Varying a nanobody against a HicB family antitoxin

We start with a nanobody of 124 residues, modelled against a HicB family antitoxin from Chromatium okenii, or possibly one domain of it. Every structure and binding outcome here is computed, and none is measured.

Target: MNTMIYRGYTAHVEYDERDQILFGRVLGIKAIIGFHGETVAELRQDFENAIDFMIEDCHKNGKNPEQPVDGKIMLDVPPEVHGAVLVAVQTAGTSLNQWAAKEPLIYLMFSTLPF

Starting nanobody: QVQLVESGGGLVQAGGSLRLSCAASERTFGIYLMGWFRQAPGKEREFVAAIRLKSGRTDYADSVKGRFTISRDNNKNTISLQMNSLKPEDTAVYYCAAKELIFTESGVYTEIHWGQGTQVTVSS

This is the structural model for those sequences.
């Protein structure tokens, strides 16, 4: 798992061997926040600086910083779709949350329609 | 869109010196590597020198080691190439280049930006 965590924000990190550069992007928010470094220490410092700057900028402008998604979604679905999801969950032998995490609930609901 | 602005090219006698400069046109948060390439007539573009903007680590082509020095000014997003002991073989169009990490909602990718080039002519 290639992640860093700071002040409640999670970022995905990658390494590019060609240029020997590490880079990352903050997950779970609409804003695009990227950072990079040549070492893990530089990468973490750049990540923390980016988050600190975003939070400070929001506070100076009287705004709340964007919070990461909490992994909860609510969907209104037709009864026949609801029934199909229940059967799929039962057939897989898992919970709804685990089933939806492996095969995203939004994708299934759109893909089960005859379009 | 990052633009690279070059200066300092010209005509010089063998054994002379020239200093090239290249400035990035805007805040270059994602640029991590800058450098110089050159292209002589009828030849492929070749690497000359590069500098990593955060660490200052430099790399040089063997043909210019000891004669050329690349440097940076992070406060101005500018790099320079000091070219000493110039030879007729150094005659070429010199291009500034920068590698940038572009962060998007769909992913992260590397983009290479090129300057317009500046002519360096070394007479014998």
């Amino acid at each position: 798992m290639n992640t860093m965590i700071y002040r409640g924000y999670t970022a995905h990190v990658e390494y590019d061997e060609r240029d020997q550069i590490l880079f990352g992007r903050v997950l779970g928010i609409k804003a695009i926040i990227g950072f990079h470094g040549e070492t893990v220490a530089e990468l973490r410092q750049d990540f923390e600086n980016a988050i600190d700057f975003m939070i400070e900028d929001c506070h100076k402008n009287g705004k709340n910083p964007e919070q990461p998604v909490d992994g909860k979604i609510m969907l209104d679905v037709p009864p026949e779709v609801h029934g199909a999801v229940l059967v799929a969950v039962q057939t897989a032998g898992t919970s709804l949350n685990q089933w939806a995490a492996k095969e995203p609930l939004i994708y299934l609901m759109f893909s089960t329609l005859p379009f | 869109q990052v633009q690279l602005v070059e200066s300092g090219g010209g005509l010089v006698q063998a054994g002379g010196s020239l200093r090239l400069s290249c400035a990035a046109s805007e805040r270059t948060f994602g640029i991590y590597l800058m450098g110089w390439f050159r292209q002589a007539p009828g030849k492929e573009r070749e690497f000359v020198a590069a500098i990593r903007l955060k660490s200052g680590r430099t790399d040089y082509a063997d043909s210019v080691k000891g004669r050329f020095t690349i440097s940076r000014d992070n406060n101005k997003n500018t790099i320079s190439l000091q070219m000493n002991s110039l030879k007729p073989e150094d005659t070429a169009v010199y291009y500034c280049a920068a590698k940038e990490l572009i962060f998007t909602e769909s992913g992260v990718y590397t983009e290479i930006h090129w300057g317009q080039g500046t002519q360096v002519t070394v007479s014998s």

Numbering is sequential along each chain, with no antibody scheme. The nanobody sits mainly on the target's strands and adjoining loops. Its CDR1 reaches the target's Asp19, Ile21, Gly34 and His36. From CDR2, Arg52 and Ser55 meet the target's Glu38, and Lys54 forms a salt bridge with Asp46 on a helix. CDR3 lies across the target's Phe23, Arg25, Gly34 and Phe35, while its Lys99 pairs with Asp19. This design is our first lead, and each variant is made from the current lead and compared with it.

1. Y32L/F103H/T110I scores far below the starting design. The binder's Tyr32, in CDR1, packs on the target's Asp19 and Ile21, and Phe103, in CDR3, covers Gly34 and Phe35. Thr110, also in CDR3, only grazes the target. The variant cannot be placed reliably, so we have no new contacts to read. Giving up both large rings may remove too much packing surface.

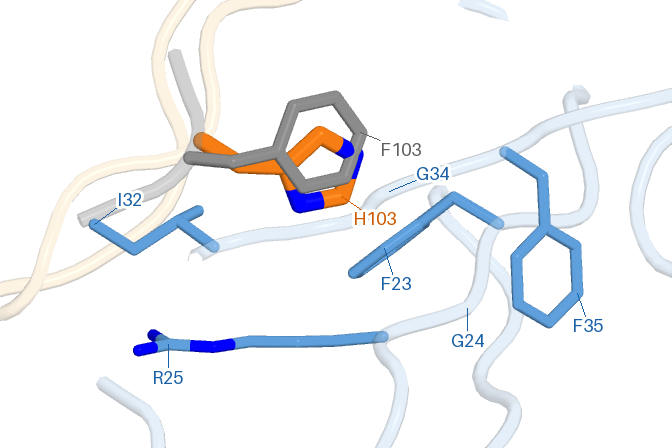
F103H near the target's Gly34 and Phe35, with the old side chain gray, the new one orange and target residues blue. Here and below, any dashes link polar atoms that lie close in one sampled model; the description keeps to bonds found in a majority of the models.

2. With I31L/Y32F/V108T, predicted affinity increases, and this becomes the current lead. In CDR1, Leu31 only brushes the target's His36, as isoleucine does. Phe32 gives up tyrosine's hydrogen bond to Asp19 but still packs on Asp19 and Ile21, so the hydroxyl seems dispensable. Thr108, in CDR3, keeps valine's contact with Phe23. Elsewhere, the binder's Thr110 gains a hydrogen bond to Asp19, and Lys99 is no longer close to the target's like-charged Arg18. Either shift could help.

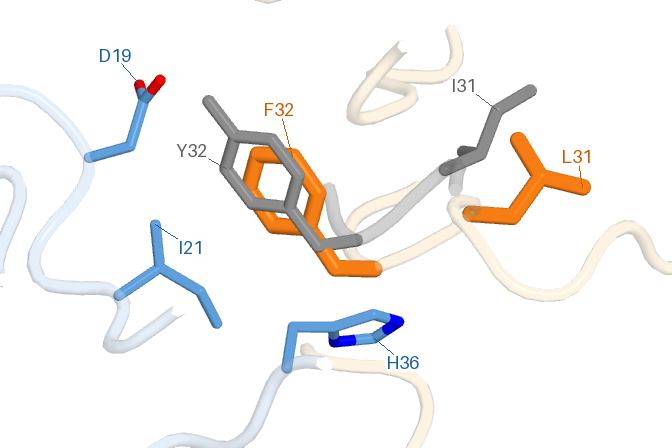
Y32F and I31L beside the target's Asp19, Ile21 and His36.

3. F32W/L101F is expected to be a weaker binder. Trp32 keeps the packing on the target's Asp19 and Ile21, and Phe101, in CDR3, extends leucine's contact with His36 to Ile21 and Phe23. The binder's Arg52 gains a salt bridge to Glu38, but Phe103 leaves Phe23 and Thr110 loses its bond to Asp19. The bigger rings may be displacing their neighbours.

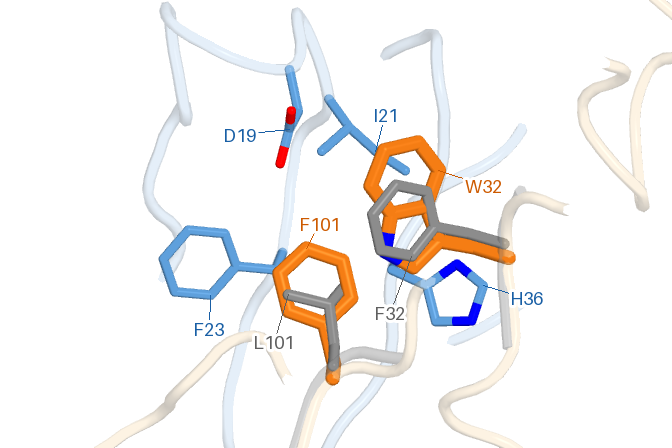
L101F and F32W with the target's Asp19, Ile21, Phe23 and His36.

4. F29V/F32Q/R52Q is predicted to diminish binding sharply. In the lead, Phe29 of CDR1 bonds through its backbone to the target's His36, Phe32 rests on Ile21, and Arg52 of CDR2 bonds to the Asp19 backbone and packs on Glu38. No dependable pose emerges for the variant. Glutamines plausibly lack the greasy surface and positive charge that suit these spots.

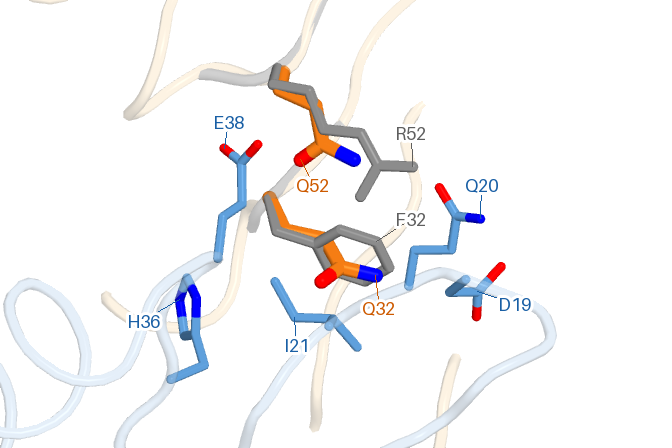
R52Q and F32Q, laid onto the earlier design's pose, near the target's Asp19, Ile21 and Glu38.

5. For F32V/F103W, predicted affinity decreases. Val32 still touches the target's Ile21 but no longer reaches Asp19. Trp103 stays on Gly34 and Phe35, trading contact with Phe23 for a hydrogen bond to the Gly24 backbone, which an indole NH can donate and phenylalanine's ring cannot. The binder's Glu105 and Thr110 lose their bonds to Arg25 and Asp19. These losses may outweigh the gain.

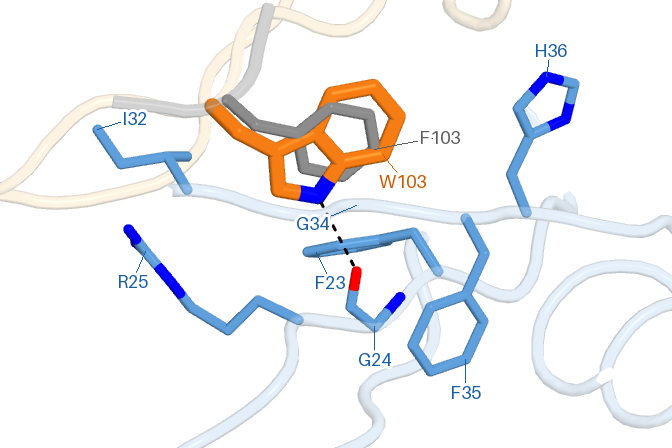
F103W among the target's Phe23, Gly24, Gly34 and Phe35.

6. F29S/F103W/T110I scores above the current lead and replaces it. Ser29 keeps the backbone bond to the target's His36, which needs no ring. Trp103 again bonds to Gly24 and covers Gly34 and Phe35, where glycine's lack of a side chain presumably leaves room. Ile110 packs on Asp19 in place of threonine's hydrogen bond. Since Trp103 makes the same contacts in variant 5, the shrinking of Phe32 now looks the likelier problem there.

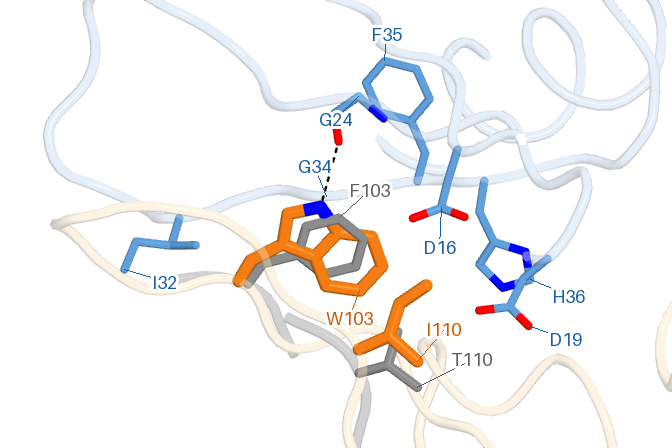
F103W and T110I with the target's Asp19, Gly24, Gly34 and Phe35.

7. S55R/E105D/T108S is predicted to diminish binding. In CDR2, Arg55 replaces serine's hydrogen bond to the target's Glu38 with packing and a salt bridge to Glu42. In CDR3, Asp105 remains at the fringe of Arg25 and Ile32, and Ser108 still touches Phe23. The contacts give no clear explanation, though the short bond to Glu38 may be worth more than an exposed charge pair.

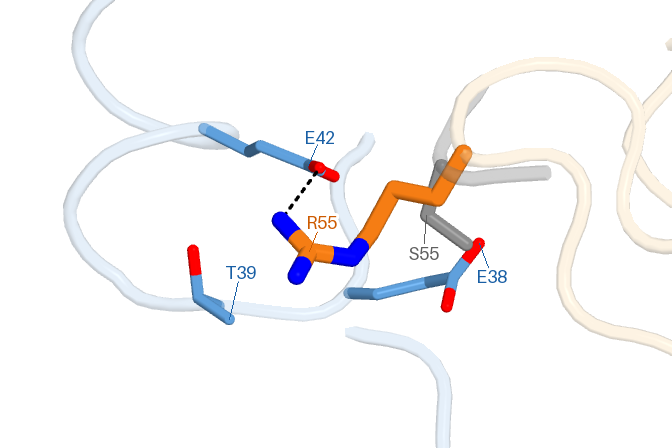
S55R beside the target's Glu38 and Glu42.

8. S29Y/K99S scores about level with the current lead, which stays. Tyr29 keeps the backbone bond, packs on the target's Phe35 and His36, and hydrogen-bonds to Asp46. Ser99, in CDR3, loses lysine's salt bridge and hardly reaches Asp19, while the binder's Lys54 loses its bond to the His36 backbone. Gains and losses may cancel, or each may matter little.

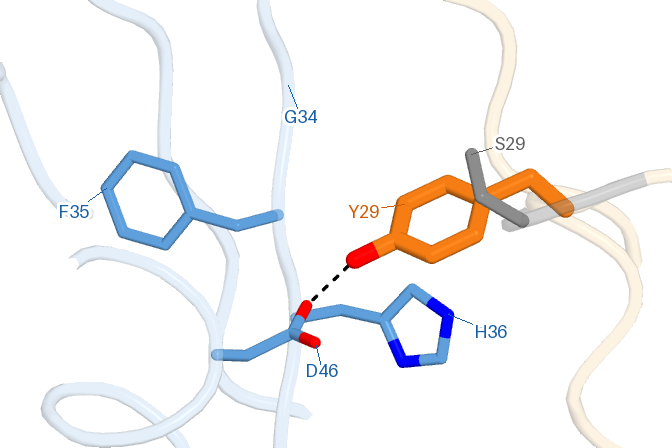
S29Y next to the target's Phe35, His36 and Asp46.

9. We expect a weaker binder from S29F/W103Y/I110R. Phe29 keeps the same backbone bond. Tyr103 still covers the target's Gly34 and Phe35, exchanging the Gly24 bond for bonds to the Phe35 backbone and His36. Arg110 forms salt bridges with Asp16 and Asp19 but also comes close to the target's Arg18. That repulsion, or the loss of the indole, could be the cost.

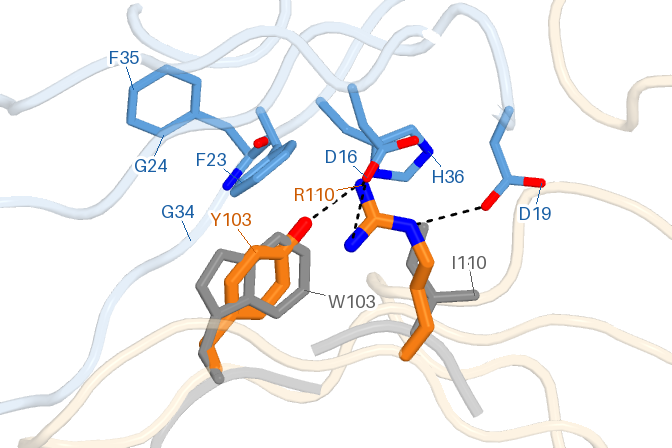
W103Y and I110R with the target's Asp16, Asp19, Gly24, Phe35 and His36.

10. Predicted affinity decreases steeply with K54R/S55D/T108S. Arg54, in CDR2, keeps lysine's links to the target's His36 and Asp46 and adds salt bridges to Glu38 and Glu42. Ser108 stays on Phe23. Asp55, however, loses serine's bond to Glu38 and sits close to Glu42. A negative charge facing this acidic patch is the most plausible cause.

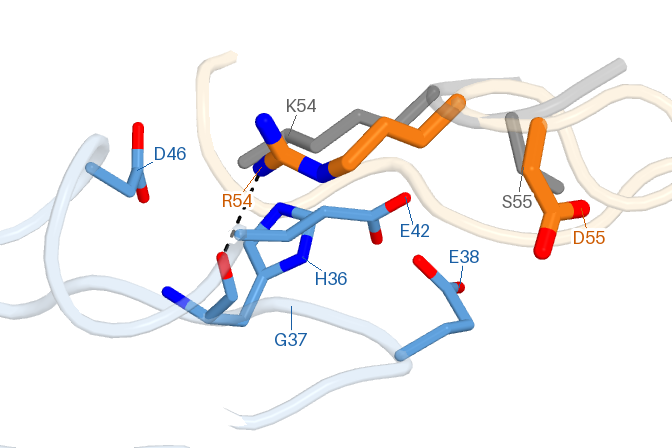
K54R and S55D facing the target's His36, Glu38, Glu42 and Asp46.

11. F32V/T104S/I110S scores far below the current lead. Ser104, in CDR3, preserves threonine's backbone bond to the target's Arg25. Val32 again touches Ile21 without reaching Asp19, and Ser110 makes no lasting contact. Both smaller side chains withdraw from Asp19, which suggests that packing around it matters.

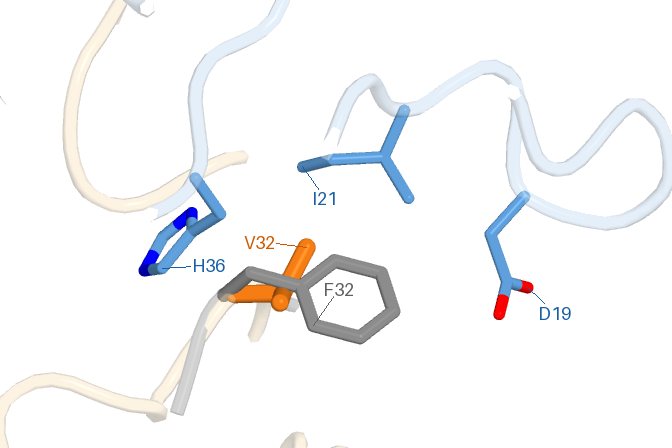
F32V near the target's Asp19, Ile21 and His36.

12. K54R/G107R is predicted to boost binding and becomes the current lead. Arg54 retains the salt bridge to the target's Asp46 and the bond to the His36 backbone, and adds a further hydrogen bond to His36. In CDR3, Arg107 makes a backbone bond to Arg25, where glycine has no stable contact. The binder's Trp103 and Thr108 also engage Arg25. Either change could be responsible, but Arg54 now looks an unlikely culprit in variant 10.

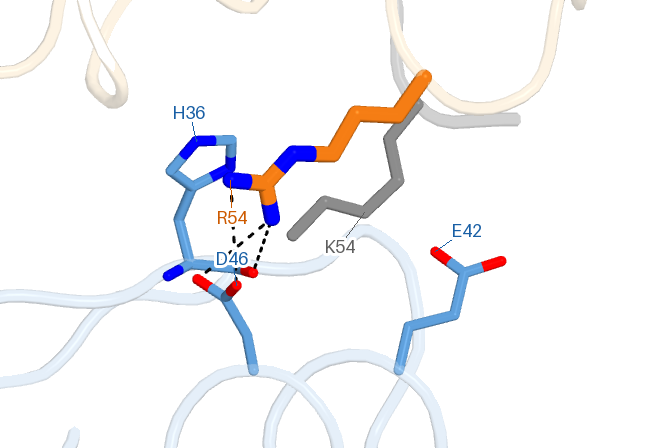
K54R with the target's His36, Glu42 and Asp46.

13. S29L/K99H/E105V leaves predicted affinity roughly unchanged, so we keep the current lead. Leu29 holds the backbone bond to the target's His36. His99 still packs on Asp19, with a hydrogen bond replacing the salt bridge. Val105 is as peripheral as glutamate, and the binder's Trp103 swaps contact with Arg25 for Ile32. These positions appear fairly tolerant.

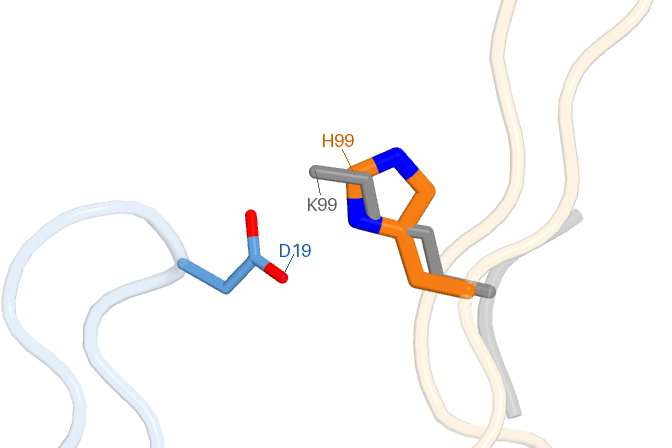
K99H beside the target's Asp19.

14. S29T/S55A/I110D is expected to be a much weaker binder. Thr29 keeps the backbone bond, but Ala55 has no hydroxyl for the target's Glu38. The binder's Arg57 loses its salt bridge to Glu38, while Arg52 gains one. Asp110 puts a negative charge beside Asp16 and Asp19, where the lead's isoleucine packs. Repulsion there probably compounds the lost hydrogen bond.

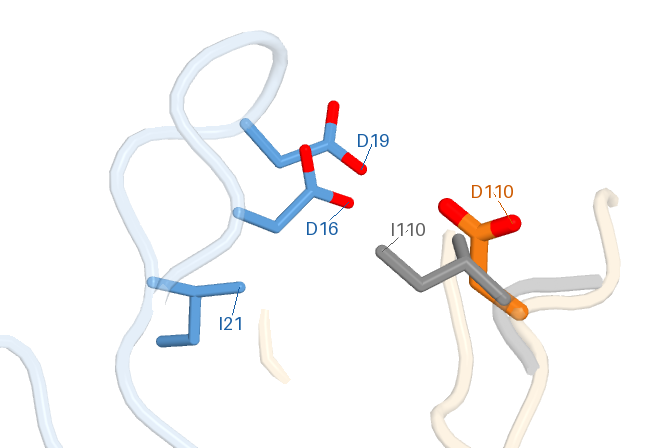
I110D near the target's Asp16, Asp19 and Ile21.

15. F32T/I110F is predicted to diminish binding greatly. Thr32 touches the target's Ile21 and His36, and Phe110 packs on Asp16 and Ile21, but neither keeps its predecessor's contact with Asp19. The binder's Arg57 also loses its bridge to Glu38. As in variant 11, uncovering Asp19 accompanies a large drop, and a ring at 110 seems unable to stand in for the one at 32.

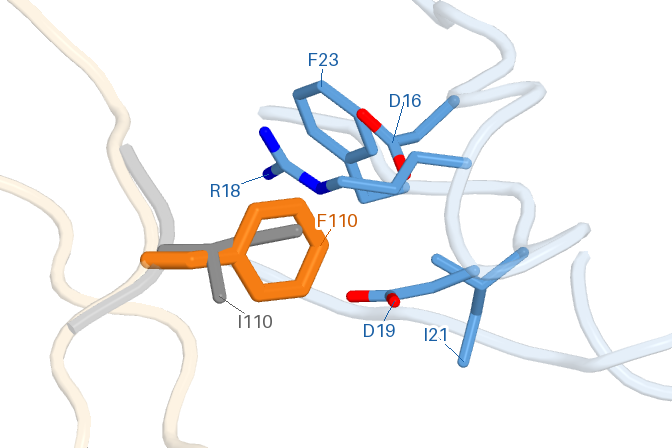
I110F with the target's Asp16, Asp19 and Ile21.

16. F32D/S55P scores far below the current lead. Its pose is too uncertain to give contacts, so we can only reason from the lead. Aspartate would replace a ring with a negative charge beside the target's Asp19, and proline would remove the hydroxyl that bonds to Glu38 while constraining CDR2.

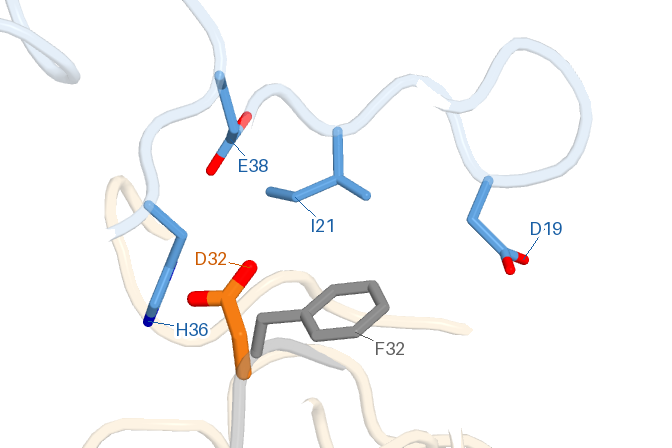
F32D, laid onto the earlier design's pose, near the target's Asp19 and Ile21.

17. With L101V/I110T, predicted affinity decreases. Val101 still touches the target's Phe23 and His36, though with a smaller side chain. Thr110 trades packing on Asp16 and Asp19 for a hydrogen bond to Asp19, and the binder's Trp103 loses contact with Arg25. Reduced nonpolar surface may explain the drop.

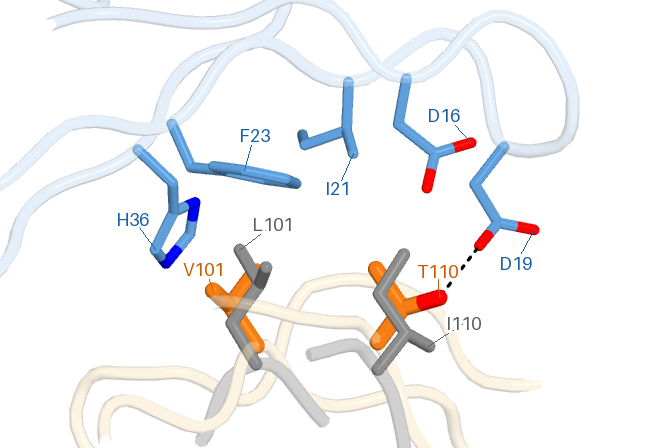
I110T and L101V with the target's Asp16, Asp19, Phe23 and His36.

The best design overall is variant 12, which carries F29S/I31L/Y32F/K54R/F103W/G107R/V108T/T110I. It scores far above the start, and its interface is predicted with confidence.

Final nanobody: QVQLVESGGGLVQAGGSLRLSCAASERTSGLFLMGWFRQAPGKEREFVAAIRLRSGRTDYADSVKGRFTISRDNNKNTISLQMNSLKPEDTAVYYCAAKELIWTESRTYIEIHWGQGTQVTVSS

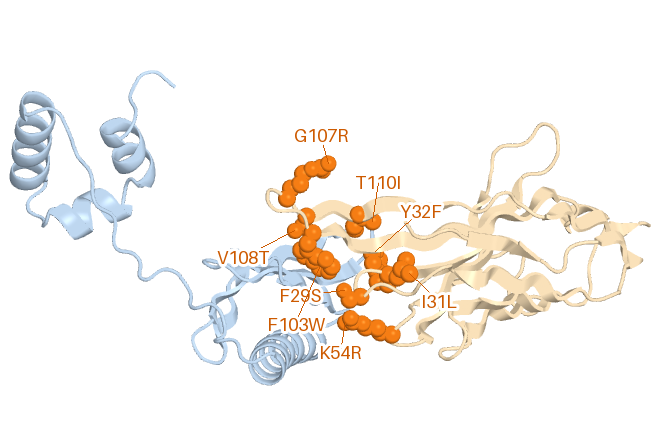
The final complex, with the target pale blue, the binder pale orange and side chains that differ from the start as orange spheres.

So what does this target want? Because changes always come in groups, we are inferring from patterns. Around the target's Asp16, Asp19 and Ile21, the predictions favor close packing by the binder's Phe32 and Ile110. Across the strands, they favor Leu101 on Phe23 and His36, and Trp103 over Gly34 and Phe35, bonding to the Gly24 backbone. The binder's Thr104, Arg107 and Thr108 hold the target's Arg25, largely through backbone bonds.

At the acidic patch of Glu38, Glu42 and Asp46, the predictions favor the binder's Arg52, Arg54 and Arg57, with a small hydrogen-bonding serine at 55. Binder positions 29, 99 and 105 look more forgiving. The predictions argue against acidic residues at 32, 55 and 110, against losing the ring at 32, and against adding bulk or salt bridges at the expense of existing packing and hydrogen bonds.